Scientist: What surface does the binder cover? The target is a DUF1851 domain-containing protein from Pseudomonadota, and the binder is a minibinder of 64 residues.
Target sequence: MPATWKQLSFIPSSAALQCLREGWSWLIPESLSAFMCASSGDVFLEAEDQSIHWLDTGQGRLTRVAESREEFLSALREDNGAEWLLAPVIDQLLDSGKSLAPDQCFAYKVMPILGGTYTVDNMVPMSASKWYGFSGYVHSQIKDLPDGAHISFTIGEV
Starting binder sequence: MKDSLFEFKITSKGKALTLSLSKRTLLQLMQKALFSLHEKGSNRSVVRFNKDGDEYELELEFRA

This is the structural model for those sequences.
């Protein structure tokens, strides 16, 4: 059976929201507020001008996707959450016997930026706090690096 | 100070003073560390790896 709208998003804990804010502070303006936390690990935020922005935690991108909640929700219904909420993939994950505990989202074993696929074999339940914090941290470290880049480390503590 | 929810560091048992990793390799190691941390239910994990004949450890810490 297809995933219900309740299965495509969750209500995060305040701790998870804090991890989202702290981990992604380099990308998400303070004026944006999370209003939908997807089971896929992505987050949708609303700006003061009512525009809706998609935080793609797998790719490390923030994209304006609608001019209002009404427009966003209308577009979401048109494809039954397929693009923005990964509804078909969430269906498959749940059908395979995976489930999300409170304050969990699905996270990638191999991030999409590394070629990871949006498939059951590549997605597992994880604490939203850990995923939001980790994805934000990782993308902040590599945001200015081209794909072929090498990073030099001084061995030991920084 | 505390300006990040995650912190990682790389150490070596050899005498290497620097290490060069591709973006792809670094991300793969960090993801392995995240999953180890998650599976253990811990805030800290270590992933061991080799490069150019030397052995290294990547340690990842969740600080929330």
């Amino acid at each position: 059976m297809p995933a219900t709208w309740k299965q495509l998003s969750f209500i995060p804990s305040s701790a998870a929201l804090q991890c989202l804010r702290e981990g992604w502070s380099w990308l998400i303006p303070e004026s944006l507020s999370a209003f939908m936390c997807a089971s896929s690990g992505d987050v949708f935020l609303e700006a003061e001008d009512q525009s809706i922005h998609w935080l793609d935690t797998g790719q490390g991108r923030l994209t304006r996707v609608a001019e209002s909640r009404e427009e966003f929700l209308s577009a979401l219904r048109e494809d039954n959450g397929a693009e923005w909420l990964l509804a078909p993939v969430i269906d498959q994950l749940l059908d395979s016997g995976k489930s999300l505990a409170p304050d969990q989202c699905f996270a990638y074993k191999v991030m999409p930026i590394l070629g990871g696929t949006y498939t059951v074999d590549n997605m597992v339940p994880m604490s939203a706090s850990k995923w939001y914090g980790f994805s934000g941290y990782v993308h902040s470290q590599i945001k200015d690096l081209p794909d072929g880049a090498h990073i030099s480390f001084t061995i030991g503590e920084v | 100070m505390k300006d990040s929810l995650f912190e990682f560091k790389i150490t070596s048992k050899g005498k290497a003073l620097t290490l060069s990793l591709s973006k792809r390799t670094l991300l793969q190691l960090m993801q392995k560390a995240l999953f180890s941390l998650h599976e253990k239910g811990s805030n800290r994990s270590v992933v061991r790896f080799n490069k150019d004949g030397d052995e290294y450890e990547l340690e990842l810490e969740f600080r929330a």

Colleague: It covers a largely greasy groove with a strand edge beside it. On the target, F134, Y137, V138 and I142 line one helix, with L114 and M126 nearby, and the strand from H150 to T154 offers its backbone for pairing. The binder's first helix lies on the groove, its strand 2 pairs with that edge, and F6 and F8 on its strand 1 reach Y137. Everything here is computed: the structures are predicted, and the outcomes come from scoring the interfaces in them, not from measured binding.

Scientist: Take strand 2 first. L19 pairs with target F153 through the backbone and packs against I155, while S22 touches H150. What do L19P and S22D do together?

Colleague: Computed binding goes down. P19 still touches F153 but loses the backbone hydrogen bond and the I155 contact, and neighbouring L17 loses its backbone bond to I155. D22 keeps H150. Proline probably disrupts the strand pairing, though the two mutations aren't separated. The starting design remains the running best.

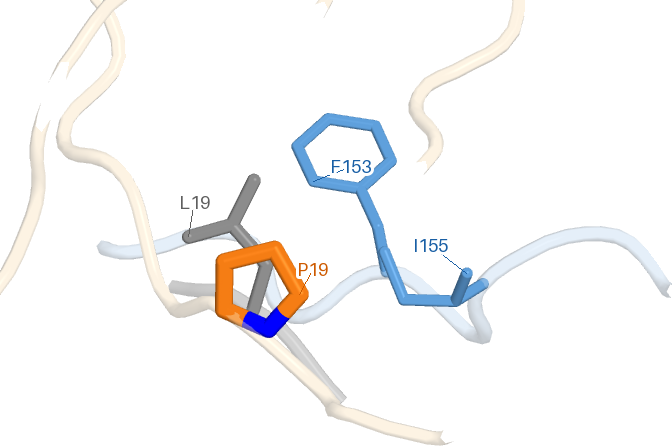
Close-up of L19P, with the old side chain in gray, the new one in orange and target residues F153 and I155 in blue. Here and below, any dashes link polar atoms that lie close in one sampled model; only those that persist from model to model count as bonds in the text.

Scientist: The next design spreads out: F6W on strand 1, L17M in the loop before strand 2, L19A on that strand, and A64K at the chain's end. F6 sits on target K130, G133, F134 and Y137.

Colleague: This one also lowers computed binding. W6 keeps all four of F6's contacts, and M17 and A19 keep their backbone bonds. K64 has no steady partner. The losses are nearby: L5 leaves E22, while M30 and Q31 leave F134. The small alanine may fill less space beside I155, but the contacts don't settle which mutation matters. None is carried forward.

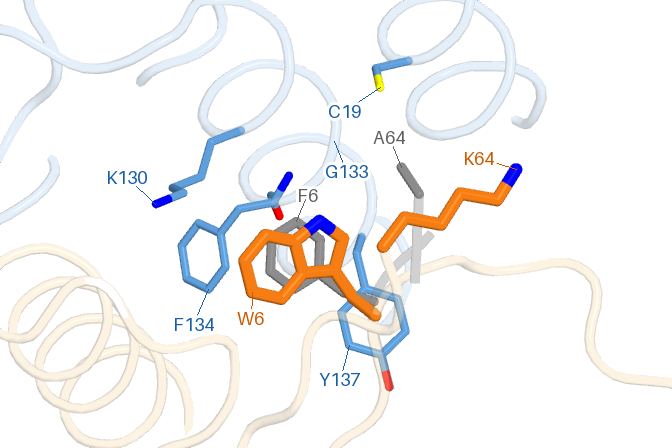
Close-up of F6W and A64K, with target residues C19, K130, G133, F134 and Y137.

Scientist: What about Q31F alone? Q31 is on the helix, where its side chain hydrogen-bonds to the backbone of target Y108 and M111.

Colleague: Down again. F31 packs on M111, W131, F134 and V138, so it gains greasy contact but gives up both hydrogen bonds. A likely reason is that phenylalanine's side chain can't replace that polar bonding. Q31 stays.

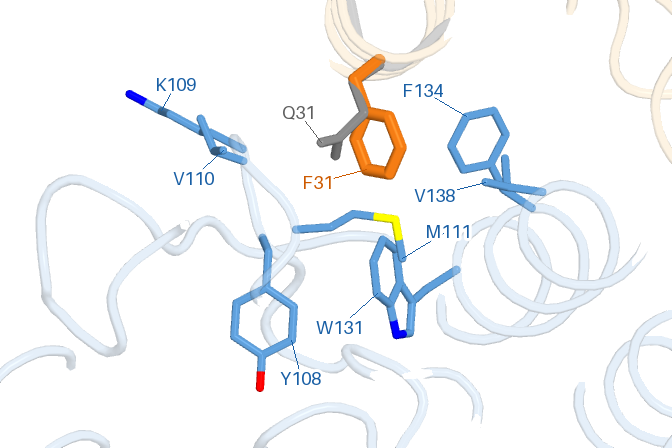
Close-up of Q31F, with target residues Y108, K109, V110, M111, W131, F134 and V138.

Scientist: Now Q28R with Y56E. Q28 is on the helix at the fringe of L114, and Y56 on strand 4 packs against I155.

Colleague: Computed binding goes down by a large margin, and the predicted complex is too uncertain for its contacts to be read. One plausible factor is E56, which puts a charge where an aromatic ring met greasy I155. The pair is untested separately, and the running best is unchanged.

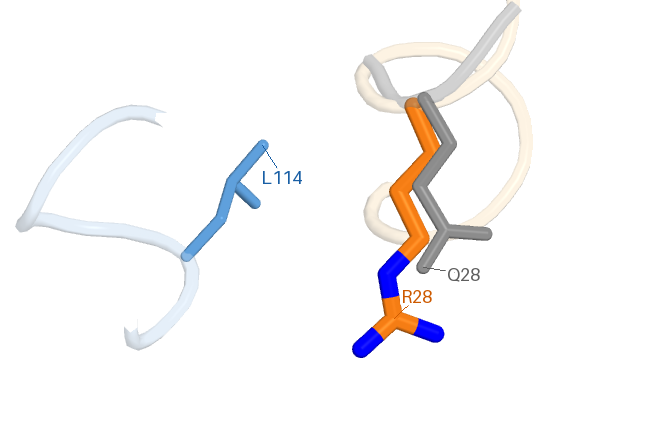
Close-up of Q28R, with target residue L114.

Scientist: Position 31 comes up again, as Q31N, together with M1N at the chain's start, where M1 has no steady contact.

Colleague: Computed binding goes up, and both mutations enter the running best. N31 still bonds through its side chain to target backbone, now at K109 and M111, and it touches L114 in place of F134. N1 contacts nothing steadily. The shorter amide probably suits this spot because it stays polar, but M1N was changed too, so the credit isn't proven.

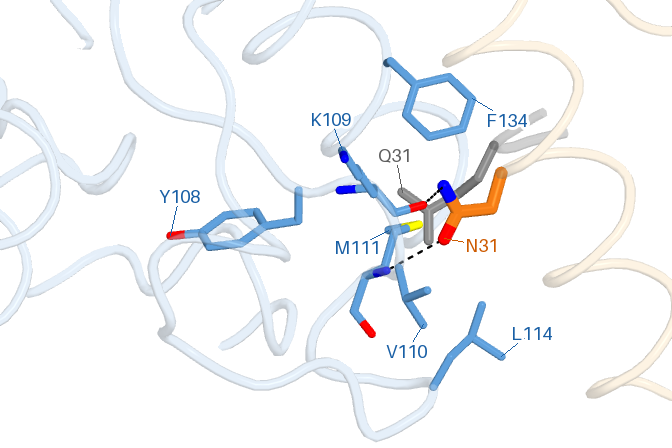
Close-up of Q31N, with target residues Y108, K109, V110, M111, L114 and F134.

Scientist: Then F8L and M30L. F8 packs on Y137 and F153 from strand 1, and M30 meets F134 and Y137 from the helix.

Colleague: Computed binding falls steeply, with no dependable pose to inspect. Leucine is smaller than phenylalanine, so L8 may leave a gap between Y137 and F153. That remains a guess, since M30L came along. Both positions revert.

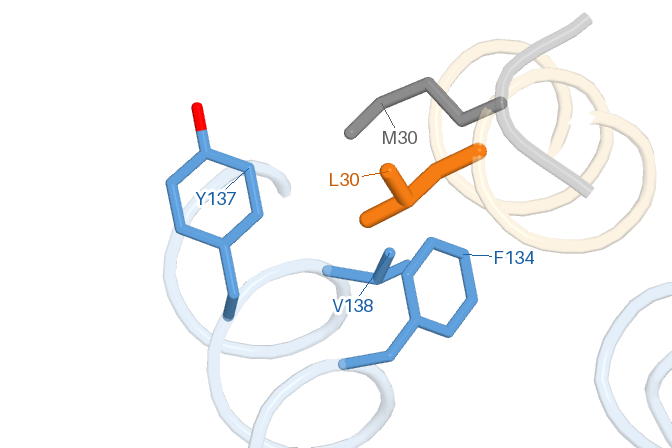
Close-up of M30L, laid onto the earlier design's pose, with target residues F134, Y137 and V138.

Scientist: Four at once: L19I on strand 2, R24D and Q28H on the helix beside L114, and F62L on strand 4, where F62 packs on S129 and K130.

Colleague: Computed binding goes down. I19 preserves L19's contacts, backbone bond included. The other three weaken: D24 loses the side-chain bond to L114's backbone, H28 only grazes L114, and L62 only grazes K130. Less contact at several places at once probably explains the drop, but not which mutation leads it. The running best stands.

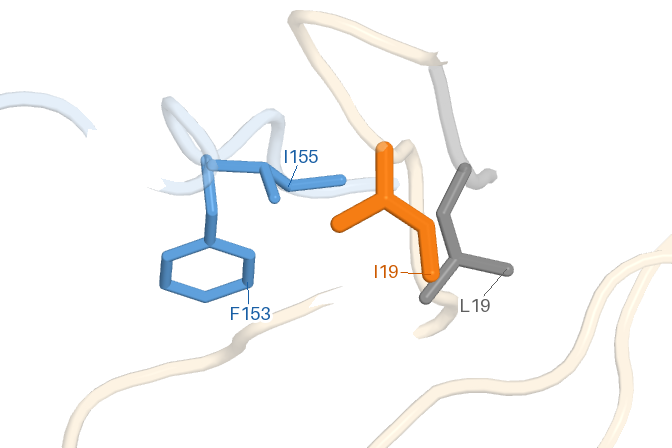
Close-up of L19I, with target residues F153 and I155.

Scientist: L5P is a single mutation in the loop before strand 1. L5 rests on target C19 and E22.

Colleague: Computed binding goes up, and here the credit belongs to one mutation. P5 keeps C19 and E22 and adds G23 and G133. F6 also touches K130 again, and F62 touches C19. Proline's compact, rigid ring probably suits this loop. P5 joins the running best.

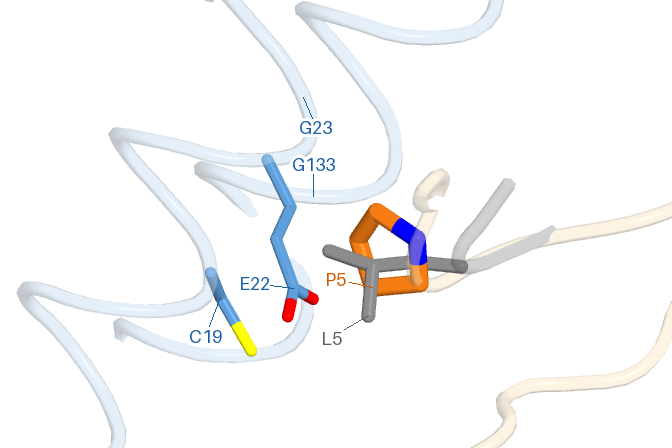
Close-up of L5P, with target residues C19, E22, G23 and G133.

Scientist: And M30Y, also alone? M30 now touches F134, Y137 and V138.

Colleague: It lowers computed binding. Y30 meets the same three residues, but its neighbours shift: F6 leaves Y137, and F8 loses its backbone hydrogen bond to Y137 and its packing on F153. The bulkier ring probably crowds strand 1. M30 stays.

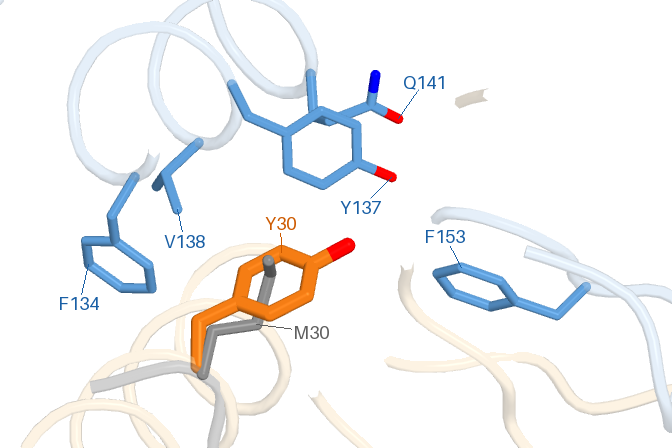
Close-up of M30Y, with target residues F134, Y137, V138, Q141 and F153.

Scientist: Next come L17P in the loop, S20D on strand 2 near H150, and two on the helix: L27V, facing L114 and I142, and L34F, facing M126, W131 and F134.

Colleague: Computed binding goes up, and all four are carried forward. P17 keeps its backbone bond to I155. D20 gains a hydrogen bond to H150, V27 touches I113 and V138 as well, and F34 adds K130 to its old contacts. The broader aromatic ring at 34 may help cover that end of the groove. The four arrive together, so none can be singled out.

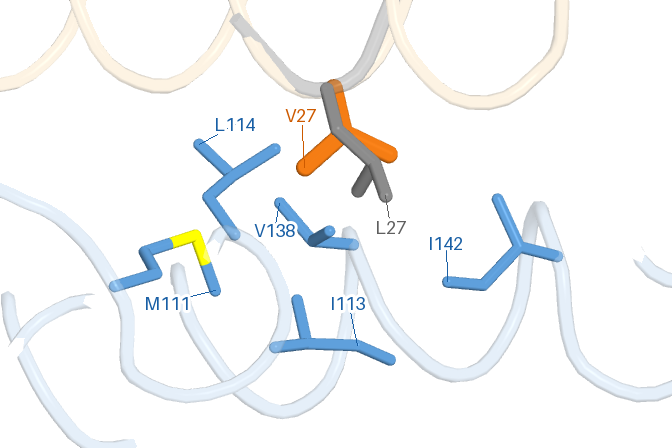
Close-up of L27V, with target residues M111, I113, L114, V138 and I142.

Scientist: R24S and F35L, both on the helix: R24 bonds to L114's backbone, and F35 packs on K109 and M126.

Colleague: Computed binding stays about level. S24 only brushes L114 and loses the bond, while L35 keeps K109 but not M126. H38 regains a side-chain bond to P125's backbone, which may offset part of the loss. Neither mutation is adopted.

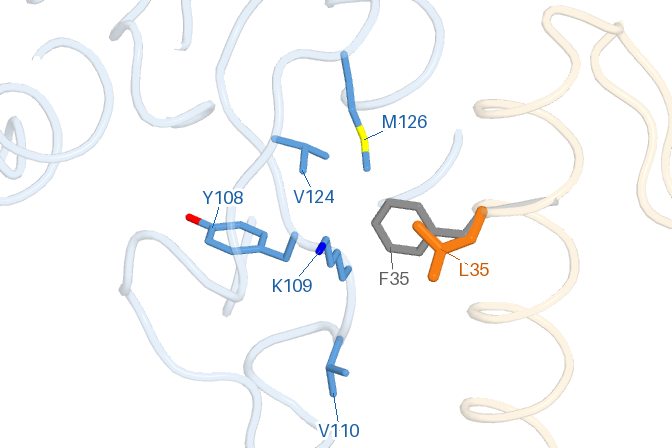
Close-up of F35L, with target residues Y108, K109, V110, V124 and M126.

Scientist: What happens with F8M, Q28L, N31L and F35K in one design?

Colleague: Computed binding goes down. M8 keeps Y137 and F153 but drops Q141, and L28 still meets L114. L31 loses the side-chain bonds to the backbone of K109 and M111, and K35 has no steady contact. S42 and N43, in the loop after the helix, also lose their bonds to K130. A likely contributor is K35, whose positive charge sits poorly near K109, but the mutations aren't separated. All four are dropped.

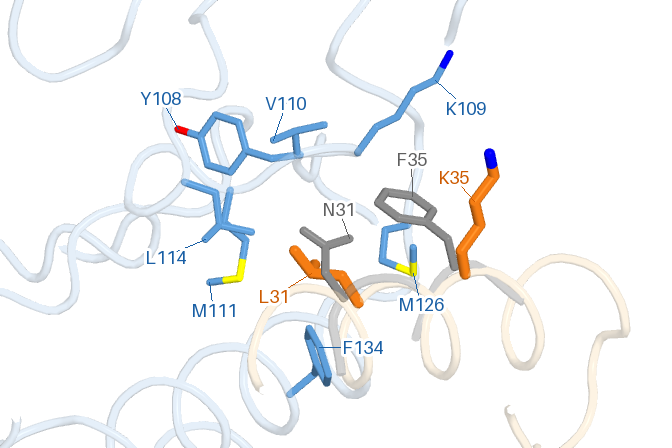
Close-up of N31L and F35K, with target residues Y108, K109, V110, M111, L114, M126 and F134.

Scientist: And F35W by itself?

Colleague: No real change in computed binding. W35 holds K109 and M126 and adds V124. One more greasy contact evidently isn't worth much here, perhaps because phenylalanine already covers the site. F35 stays.

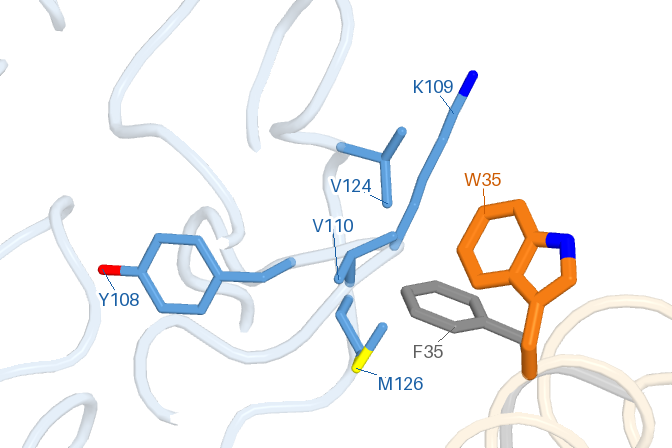
Close-up of F35W, with target residues Y108, K109, V110, V124 and M126.

Scientist: D3N removes a negative charge from the first loop, close to target E22.

Colleague: Computed binding is again about the same. Both D3 and N3 make only marginal contact with E22, so there is probably little here to gain or lose. D3 is retained.

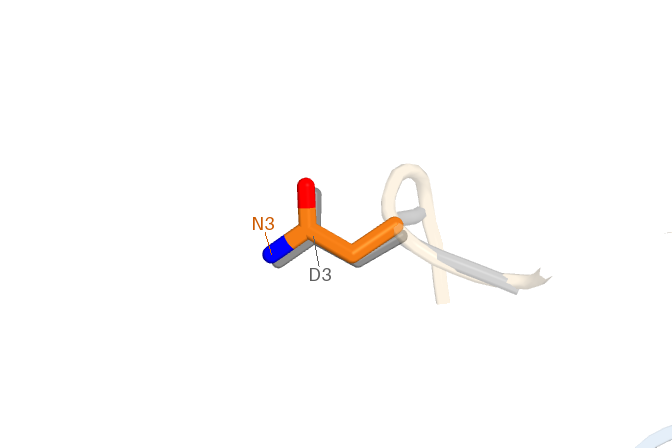
Close-up of D3N, where no target residue is close enough to be drawn.

Scientist: Back on the helix, F34L comes with H38I. F34 covers M126, K130, W131 and F134, and H38 packs on M126.

Colleague: Computed binding goes down. L34 keeps M126 and F134 but loses K130 and W131, while I38 still packs on M126. N31 also loses its bond to M111's backbone, and S42 its bond to K130. The smaller leucine probably covers less of the surface, though H38I may share the blame. F34 and H38 stay.

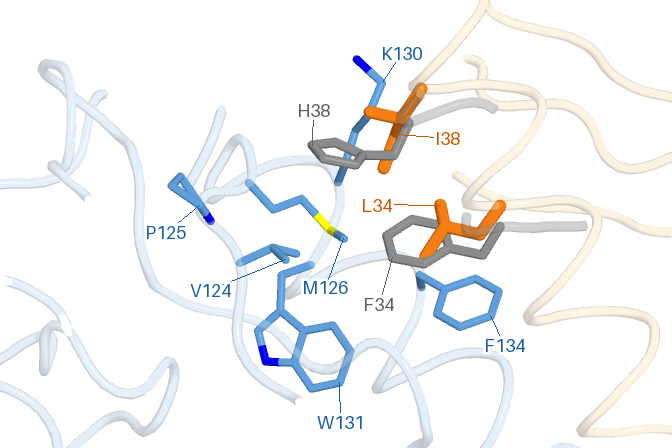
Close-up of F34L and H38I, with target residues V124, P125, M126, K130, W131 and F134.

Scientist: Then D3T, S4H, F6W and I10M, all in the first loop and strand 1. S4 touches Y137, and I10 touches F153 and I155.

Colleague: Computed binding drops sharply. T3 and H4 keep the contacts they replace. W6 gains a side-chain bond to K130's backbone but loses Y137, M10 loses F153, and F8 loses its backbone bond to Y137. Tryptophan's extra bulk may disturb strand 1, but the contacts hardly account for so large a fall. The running best is unchanged.

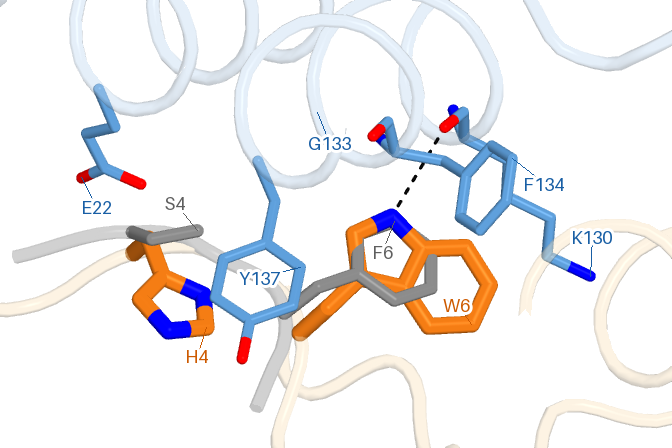
Close-up of F6W and S4H, with target residues E22, K130, G133, F134 and Y137.

Scientist: So which design ends up as the overall best?

Colleague: It is the one reached with L17P, S20D, L27V and L34F, which also carries M1N, Q31N and L5P. Its computed binding is far above the starting design's, and its predicted interface is confident. Whether it really binds is unknown.
Overall best sequence: NKDSPFEFKITSKGKAPTLDLSKRTLVQLMNKAFFSLHEKGSNRSVVRFNKDGDEYELELEFRA

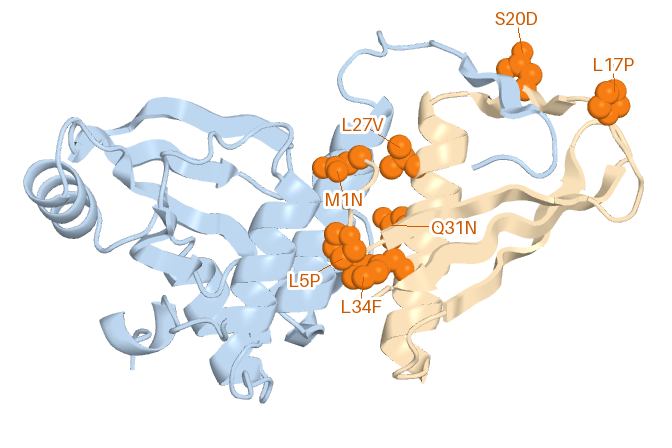
The whole final complex, with the target in pale blue, the binder in pale orange and the side chains that differ from the start as orange spheres.

Scientist: What does this target want from a binder, then?

Colleague: The predictions favor greasy side chains of the right size over the groove. On the binder, F6, F8, M30 and F34 surround F134 and Y137, with V27 against L114, V138 and I142. M30 has the clearest case, because tyrosine there lowers computed binding on its own. The losses with F6W, F8L, F8M and F34L point the same way, but each came with other mutations.

Position 31 favors a short polar side chain that bonds to the backbone of K109 and M111. Phenylalanine fails there alone, and leucine fails in company. At position 5, proline is favored on its own evidence.

Along strand 2, the predictions favor keeping the backbone pairing with I151 and F153, so proline at 19 looks risky, though it was tried only alongside S22D. Proline at 17, in the loop, sits within an improved design. D20 beside H150 looks promising on the same shared evidence.

Some positions are forgiving. D3N changes little, and position 35 accepts phenylalanine or tryptophan, and apparently leucine. Lysine there is doubtful, as is a charge at 56 facing I155. The advice is to protect the groove and the strand pairing first, and to test mutations singly where the credit is still shared.